Client: What is the target, and where is its site?

Consultant: It is the theta subunit of DNA polymerase III from Serratia, possibly just one domain of it. The site spans its N-terminal loop region and helical stretches further along the chain.

Client: Here is the target sequence: MSLYYRGYSGNYVGKLHADIAASCVAGKERLNLPVTPALVEAEQPEHLRRYFKQRLEHYRQVAQRLPPEKING

And here is the starting nanobody: QLQLVESGGGLVQAGGSMRLSCAASGSIRFSPMGWHRQAPGKQRELVAAINDDFIIYDDSVKGRFTISRDNTKNTVYLQMNSLKVEDTAVYYCARYVSSSPKDAYWGQGTQVTVSS

Here is the predicted structure of the unmutated complex.
């Protein structure tokens, strides 16, 4: 079931999961889809919540700077 | 319906190189993507993942494999160099979704066989 879960000891695996969550939140926000960022943050392990917030802010900034037009169509 | 299609697998001699492709039917611009592999009788394991400036590799492939993406083609690549027999597996593309890291869309897989 949990194919790639090595638990909390796998530093980059935990960061992958937090990064995925952050990217998905920012993506939903850009598309005006429902999302509750505080709930997503609370789902992260406590030691990765600061990392999650840093990645979320990164993806929000990327979304704001990208042109809205189709990229090469 | 969202689809992920892996290609590029096959038979290769140890020490050789191979590039896998994963074509998505929709935009991957804001989607974290990854490659996983499953050898016979083993559990599926993470190989590499990419999202914007974030890239990670499993230690067993670091320095030999390179993940990349082309958002204009909605395609993710895995360049595999210095292949070893233990790299033999079915390779699956993953599109991670939502706020839950346990959710993913998976491709059907492409076989990579490394012979000595």
């Amino acid at each position: 079931m949990s194919l790639y879960y090595r638990g909390y000891s796998g530093n980059y695996v935990g960061k992958l999961h937090a990064d995925i969550a952050a990217s998905c939140v920012a993506g939903k926000e850009r598309l005006n889809l429902p999302v509750t960022p505080a709930l997503v943050e609370a789902e992260q392990p406590e030691h990765l919540r600061r990392y999650f917030k840093q990645r979320l802010e990164h993806y929000r900034q990327v979304a704001q700077r990208l042109p809205p037009e189709k990229i090469n169509g | 319906q969202l689809q992920l299609v892996e290609s590029g697998g096959g038979l290769v001699q140890a020490g050789g190189s191979m590039r896998l492709s994963c074509a998505a039917s929709g935009s991957i611009r804001f989607s974290p993507m990854g490659w996983h592999r499953q050898a016979p009788g083993k559990q599926r394991e993470l190989v590499a993942a990419i999202n914007d400036d974030f890239i990670i590799y499993d230690d067993s492939v670091k320095g030999r494999f390179t993940i990349s993406r082309d958002n204009t083609k909605n395609t993710v690549y895995l360049q595999m160099n210095s292949l070893k027999v233990e790299d033999t597996a079915v390779y699956y593309c993953a599109r991670y979704v939502s706020s839950s890291p346990k959710d993913a869309y998976w491709g059907q897989g492409t076989q990579v066989t490394v012979s000595s």

How should I read the results?

Consultant: Every structure and outcome is computed, so each verdict describes a predicted interface that no experiment has checked. Residues are numbered sequentially along each chain, not by an antibody scheme. Each mutant is compared with the reference, the best design so far.

Client: What does S98T+P101K do in CDR3?

Consultant: The starting design has no reliable pose, so its residues have no contacts to describe. The pair is predicted to be harmless but no help, and is dropped. Thr98 rests against target Ile20 and Cys24, while Lys101 finds no lasting partner.

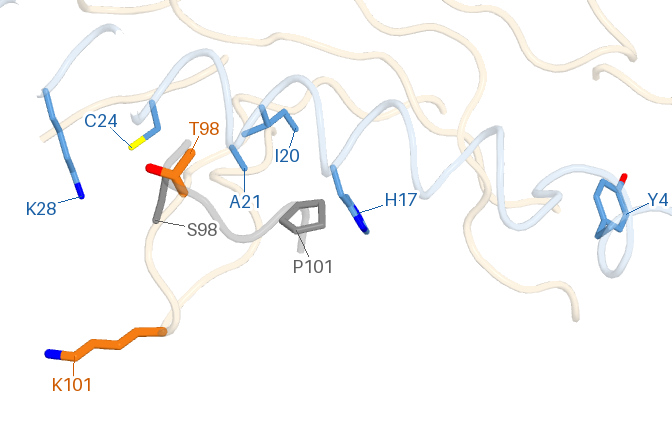
S98T+P101K near target Ile20 and Cys24, with old side chains gray, new ones orange and target residues blue. Here and below, any dashes link polar atoms that lie close in one sampled model; a bond that most other predictions lack is treated as absent in the text.

Client: And R29K+S99I, in CDR1 and CDR3?

Consultant: It comes out about level with the start, which remains the reference. Ile99 meets target Cys24, Val25 and Val40, and Lys29 holds on to nothing.

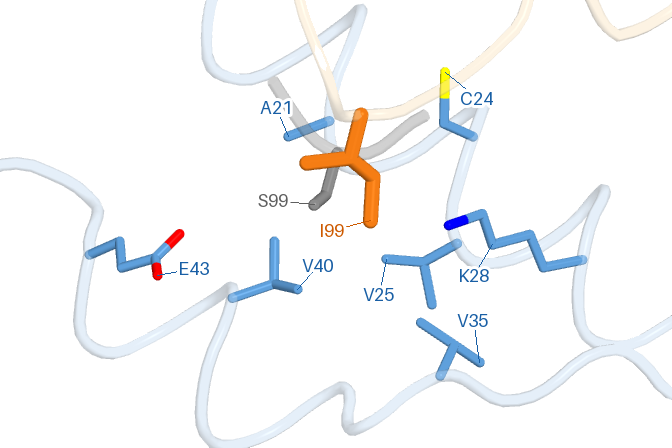
S99I with target Cys24, Val25 and Val40.

Client: What about S99L alone?

Consultant: Again the prediction hardly moves, and the mutation is not kept. Leu99 touches target Ala21 and Val40. A hydrophobic side chain here seems insufficient to improve the interface.

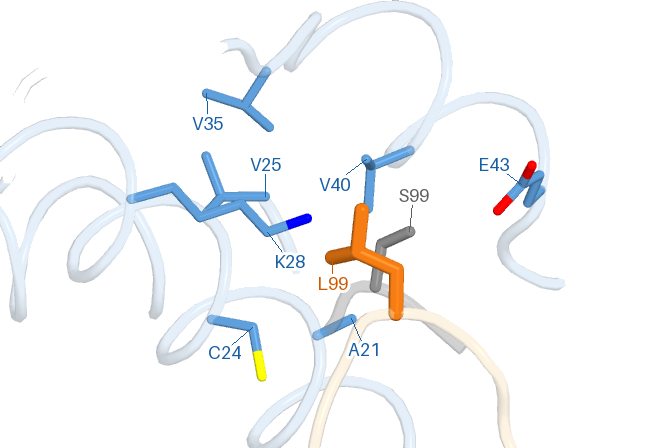
S99L with target Ala21, Cys24 and Val40.

Client: How does D52W+S99H fare, in CDR2 and CDR3?

Consultant: It is predicted to be neutral, so the start stays. This mutant also lacks a dependable pose, leaving no contacts to interpret.

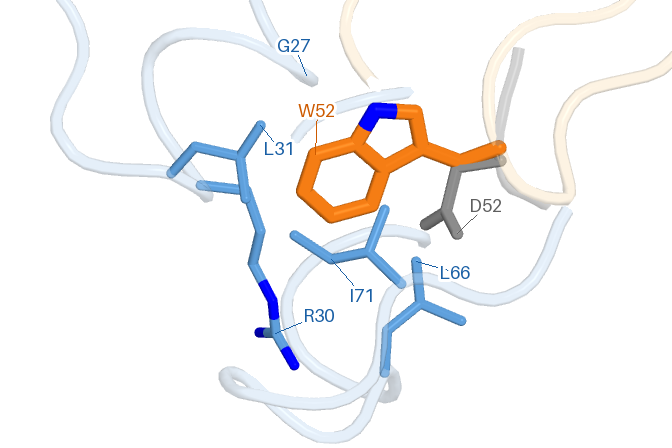
D52W near target Arg30, Leu31 and Leu66, with the old binder laid onto the new pose.

Client: And I56L+S98P, in the same two loops?

Consultant: This is expected to be a stronger binder and becomes the reference. Leu56 lies against target Tyr12 and Leu16, and Pro98 against Cys24. Leucine may fit that hydrophobic patch better, and proline may stiffen CDR3, but neither can be credited alone.

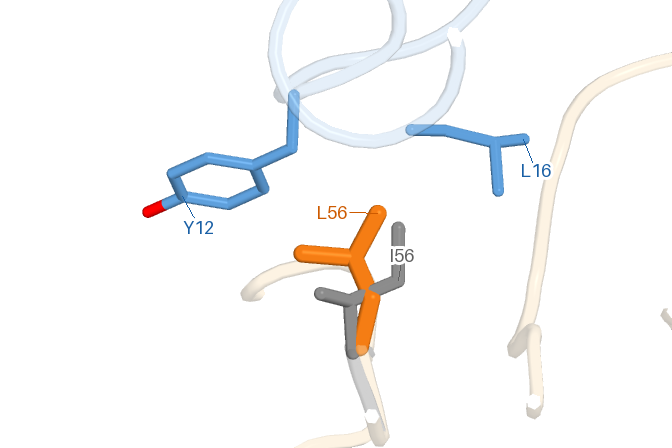
I56L beside target Tyr12 and Leu16, with the old binder laid onto the new pose.

Client: What happens with Y96A?

Consultant: Tyr96 in CDR3 contacts target Tyr8, Leu16 and Ile20. The mutant comes out behind in the prediction. Ala96 only grazes Ile20, and the pose shifts: CDR1 gains contacts, but binder Leu46 and Ala49 lose target Leu16, and Pro98 loses Cys24. The large ring probably helps seat the binder.

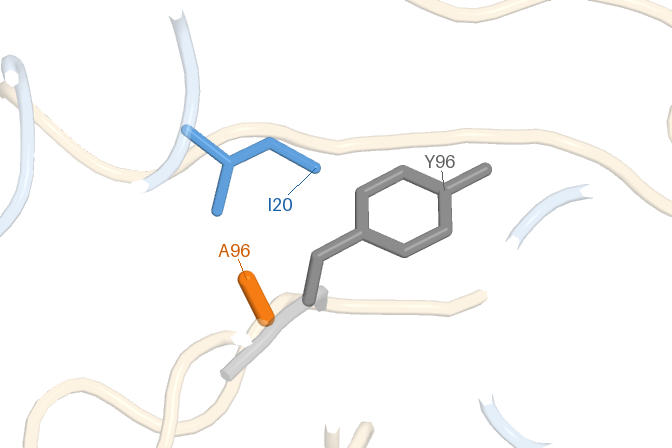
Y96A beside target Ile20, with the old binder laid onto the new pose.

Client: And Y57L?

Consultant: Tyr57 in CDR2 just brushes target Tyr12. The mutation is predicted to be harmless, without a gain, and is left out. Leu57 makes the same glancing contact, suggesting a peripheral position.

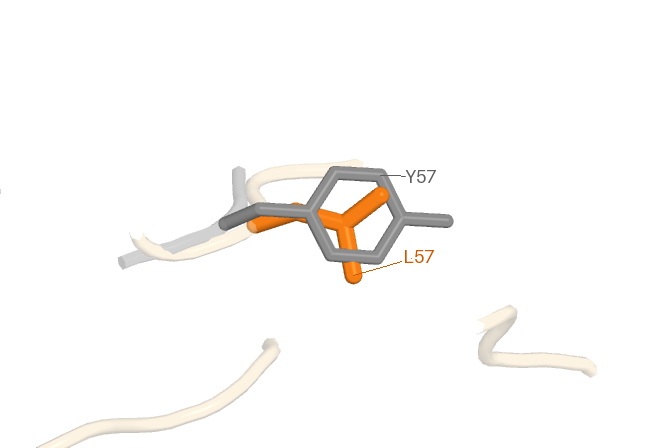
Y57L, with no target residue close enough to draw.

Client: What does A49L+K102L do?

Consultant: Ala49 in CDR2 sits against target Leu16, and Lys102 in CDR3 against target His17. This mutant is expected to be a far weaker binder, and it has no reliable pose. Leucine may be too bulky at position 49, though either mutation could be responsible.

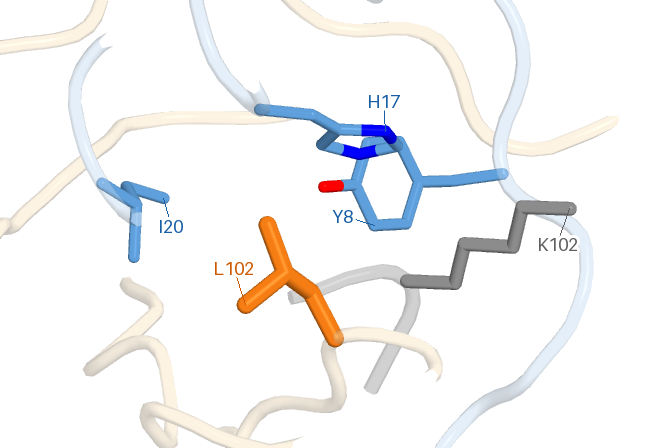
K102L near target Tyr8, His17 and Ile20, with the mutant laid onto the earlier pose.

Client: How about D53S?

Consultant: Asp53 in CDR2 forms a salt bridge with target Arg55 and a hydrogen bond with His58. Serine is predicted to be harmful, and the pose becomes uncertain. Being short and uncharged, it probably cannot replace that polar anchor.

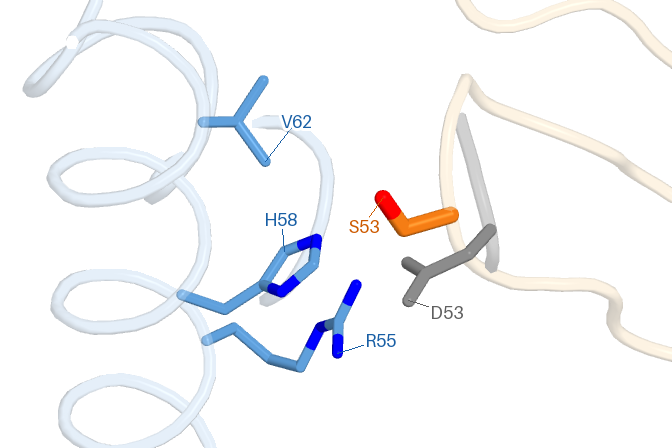
D53S near target Arg55 and His58, with the mutant laid onto the earlier pose.

Client: And F54Q+D103R?

Consultant: Phe54 in CDR2 contacts target Leu16 and Asp19. Asp103 in CDR3 touches target Tyr4 and makes a salt bridge with Arg6. The pair comes out behind in the prediction. Gln54 keeps Asp19 and hydrogen bonds to target Tyr51 but loses Leu16, while Arg103 keeps only Tyr4. Binder Tyr96 and Pro101 gain contacts with target Tyr5, apparently too little to offset the lost packing and charge pairing. The two mutations' effects cannot be separated.

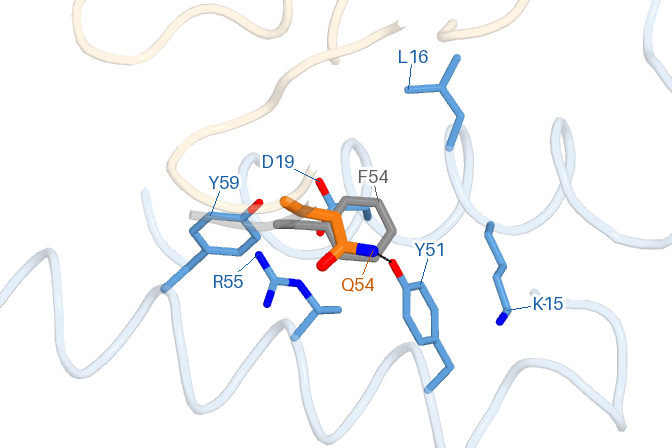
F54Q with target Leu16, Asp19 and Tyr51.

Client: What about P101L?

Consultant: Pro101 in CDR3 nestles against target His17 and Ile20, and its backbone hydrogen bonds to Tyr8. A weaker binder is expected, with no settled pose. Proline's ring may hold the loop in a shape that suits this surface.

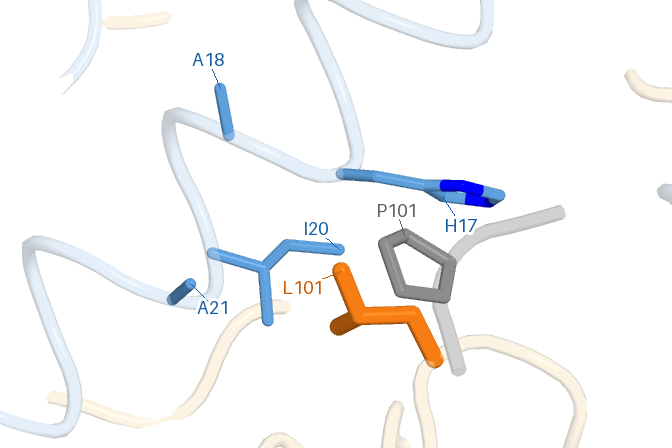
P101L with target His17 and Ile20.

Client: And P32K?

Consultant: Pro32 in CDR1 rests on target Ile20. The mutation is predicted to be very harmful, leaving no trustworthy pose. A long, charged side chain plausibly fits poorly at this close hydrophobic contact.

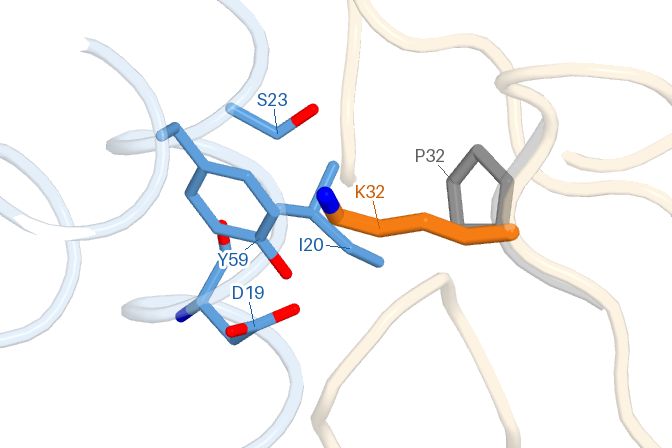
P32K near target Asp19, Ile20 and Ser23, with the mutant laid onto the earlier pose.

Client: What does V97I do?

Consultant: Val97 in CDR3 touches target Tyr4 in the reference, which is still I56L+S98P. The mutant comes out far ahead in the prediction, so V97I is carried forward. Ile97 itself has no consistent target contact, although binder Gln43 now meets target Tyr8. These contacts do not explain so large a gain; an effect on loop shape is one possibility.

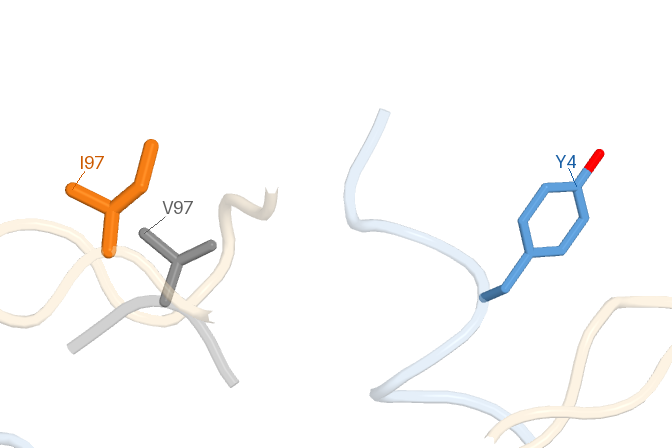
V97I with target Tyr4.

Client: How does D52G+Y96F fare?

Consultant: Asp52 in CDR2 skims target Tyr59, and binder Tyr96 lies on Leu16 and Ile20. Together the mutations are predicted to be harmful. Phe96 keeps both contacts, while Gly52 has no stable one. The pose shifts, with target Tyr12 passing from binder Asp59 to Asp58 and Leu46, and binder Gln43 losing Tyr8. Glycine's flexibility or the missing tyrosine hydroxyl could be the cause.

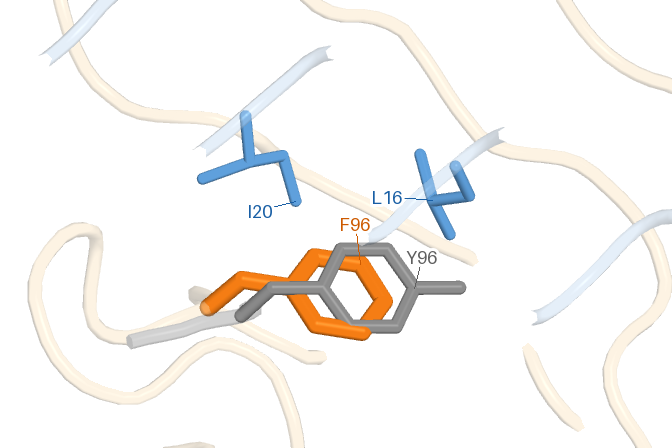
Y96F with target Leu16 and Ile20.

Client: And P32L?

Consultant: Binder Pro32 still sits on target Ile20. Leucine comes out far behind in the prediction, and the binder cannot be placed reliably. Since lysine and leucine both fare badly, proline's compact shape or rigid backbone probably matters more than hydrophobicity alone.

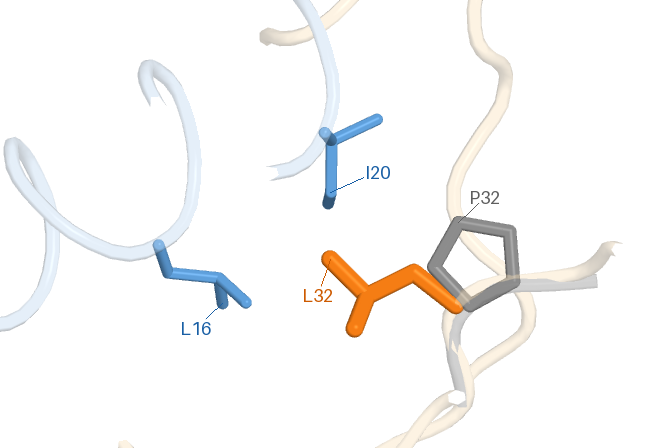
P32L near target Leu16 and Ile20, with the mutant laid onto the earlier pose.

Client: What about D52L?

Consultant: Binder Asp52 has only its faint contact with target Tyr59. The mutant is expected to be a stronger binder and becomes the reference. Leu52 packs against Tyr59 and binder Asp53 picks up its salt bridge to Arg55 again, while binder Gln43 leaves Tyr8. A medium-sized nonpolar side chain likely suits the aromatic ring. Tryptophan here brings no predicted gain, but that is alongside S99H in the starting design.

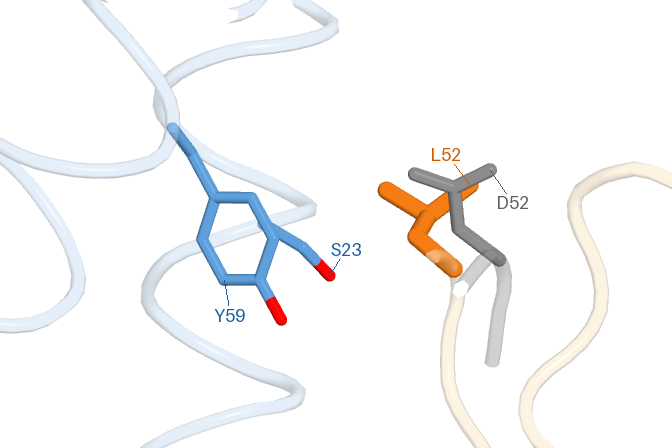
D52L with target Ser23 and Tyr59.

Client: Which design is best overall?

Consultant: D52L+I56L+V97I+S98P, which has a confidently modelled interface and is expected to be a far stronger binder than the start. Its sequence is: QLQLVESGGGLVQAGGSMRLSCAASGSIRFSPMGWHRQAPGKQRELVAAINLDFILYDDSVKGRFTISRDNTKNTVYLQMNSLKVEDTAVYYCARYIPSSPKDAYWGQGTQVTVSS

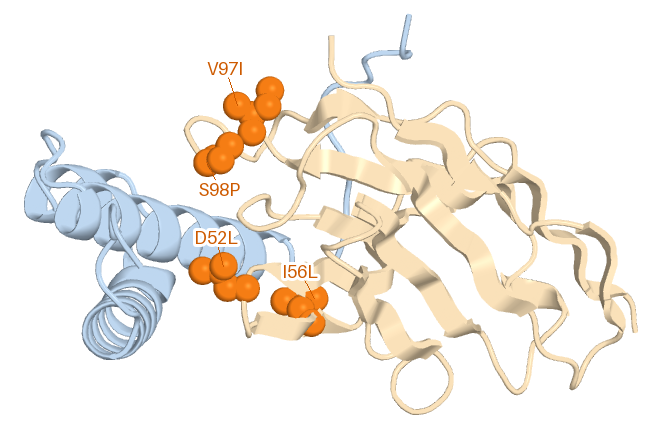
The whole final complex, target pale blue and binder pale orange, with side chains that differ from the start as orange spheres.

Client: So what does this target want from a binder?

Consultant: The predictions favor hydrophobic cover from target Tyr12 to Cys24, centered on Leu16 and Ile20. The binder supplies aromatic Phe54 and Tyr96, aliphatic Leu46 and Leu56, small Ala49, and prolines at 32, 98 and 101. Leu52 adds packing on target Tyr59, Trp106 covers target Tyr4, Tyr5 and Tyr8, and Ile97 seems to help indirectly.

Around that core, they favor matched polar groups: binder Asp53 with target Arg55 and His58, Asp103 with Arg6, Asp59 with Tyr12, and Asn51 with Asp19 and Ser23.

They disfavor long side chains at binder position 32, leucine at 101, and trimming Tyr96 or Asp53. A49L+K102L, F54Q+D103R and D52G+Y96F are also disfavored, though only as pairs, and the mutations tried at 57 and 99 offer no predicted benefit.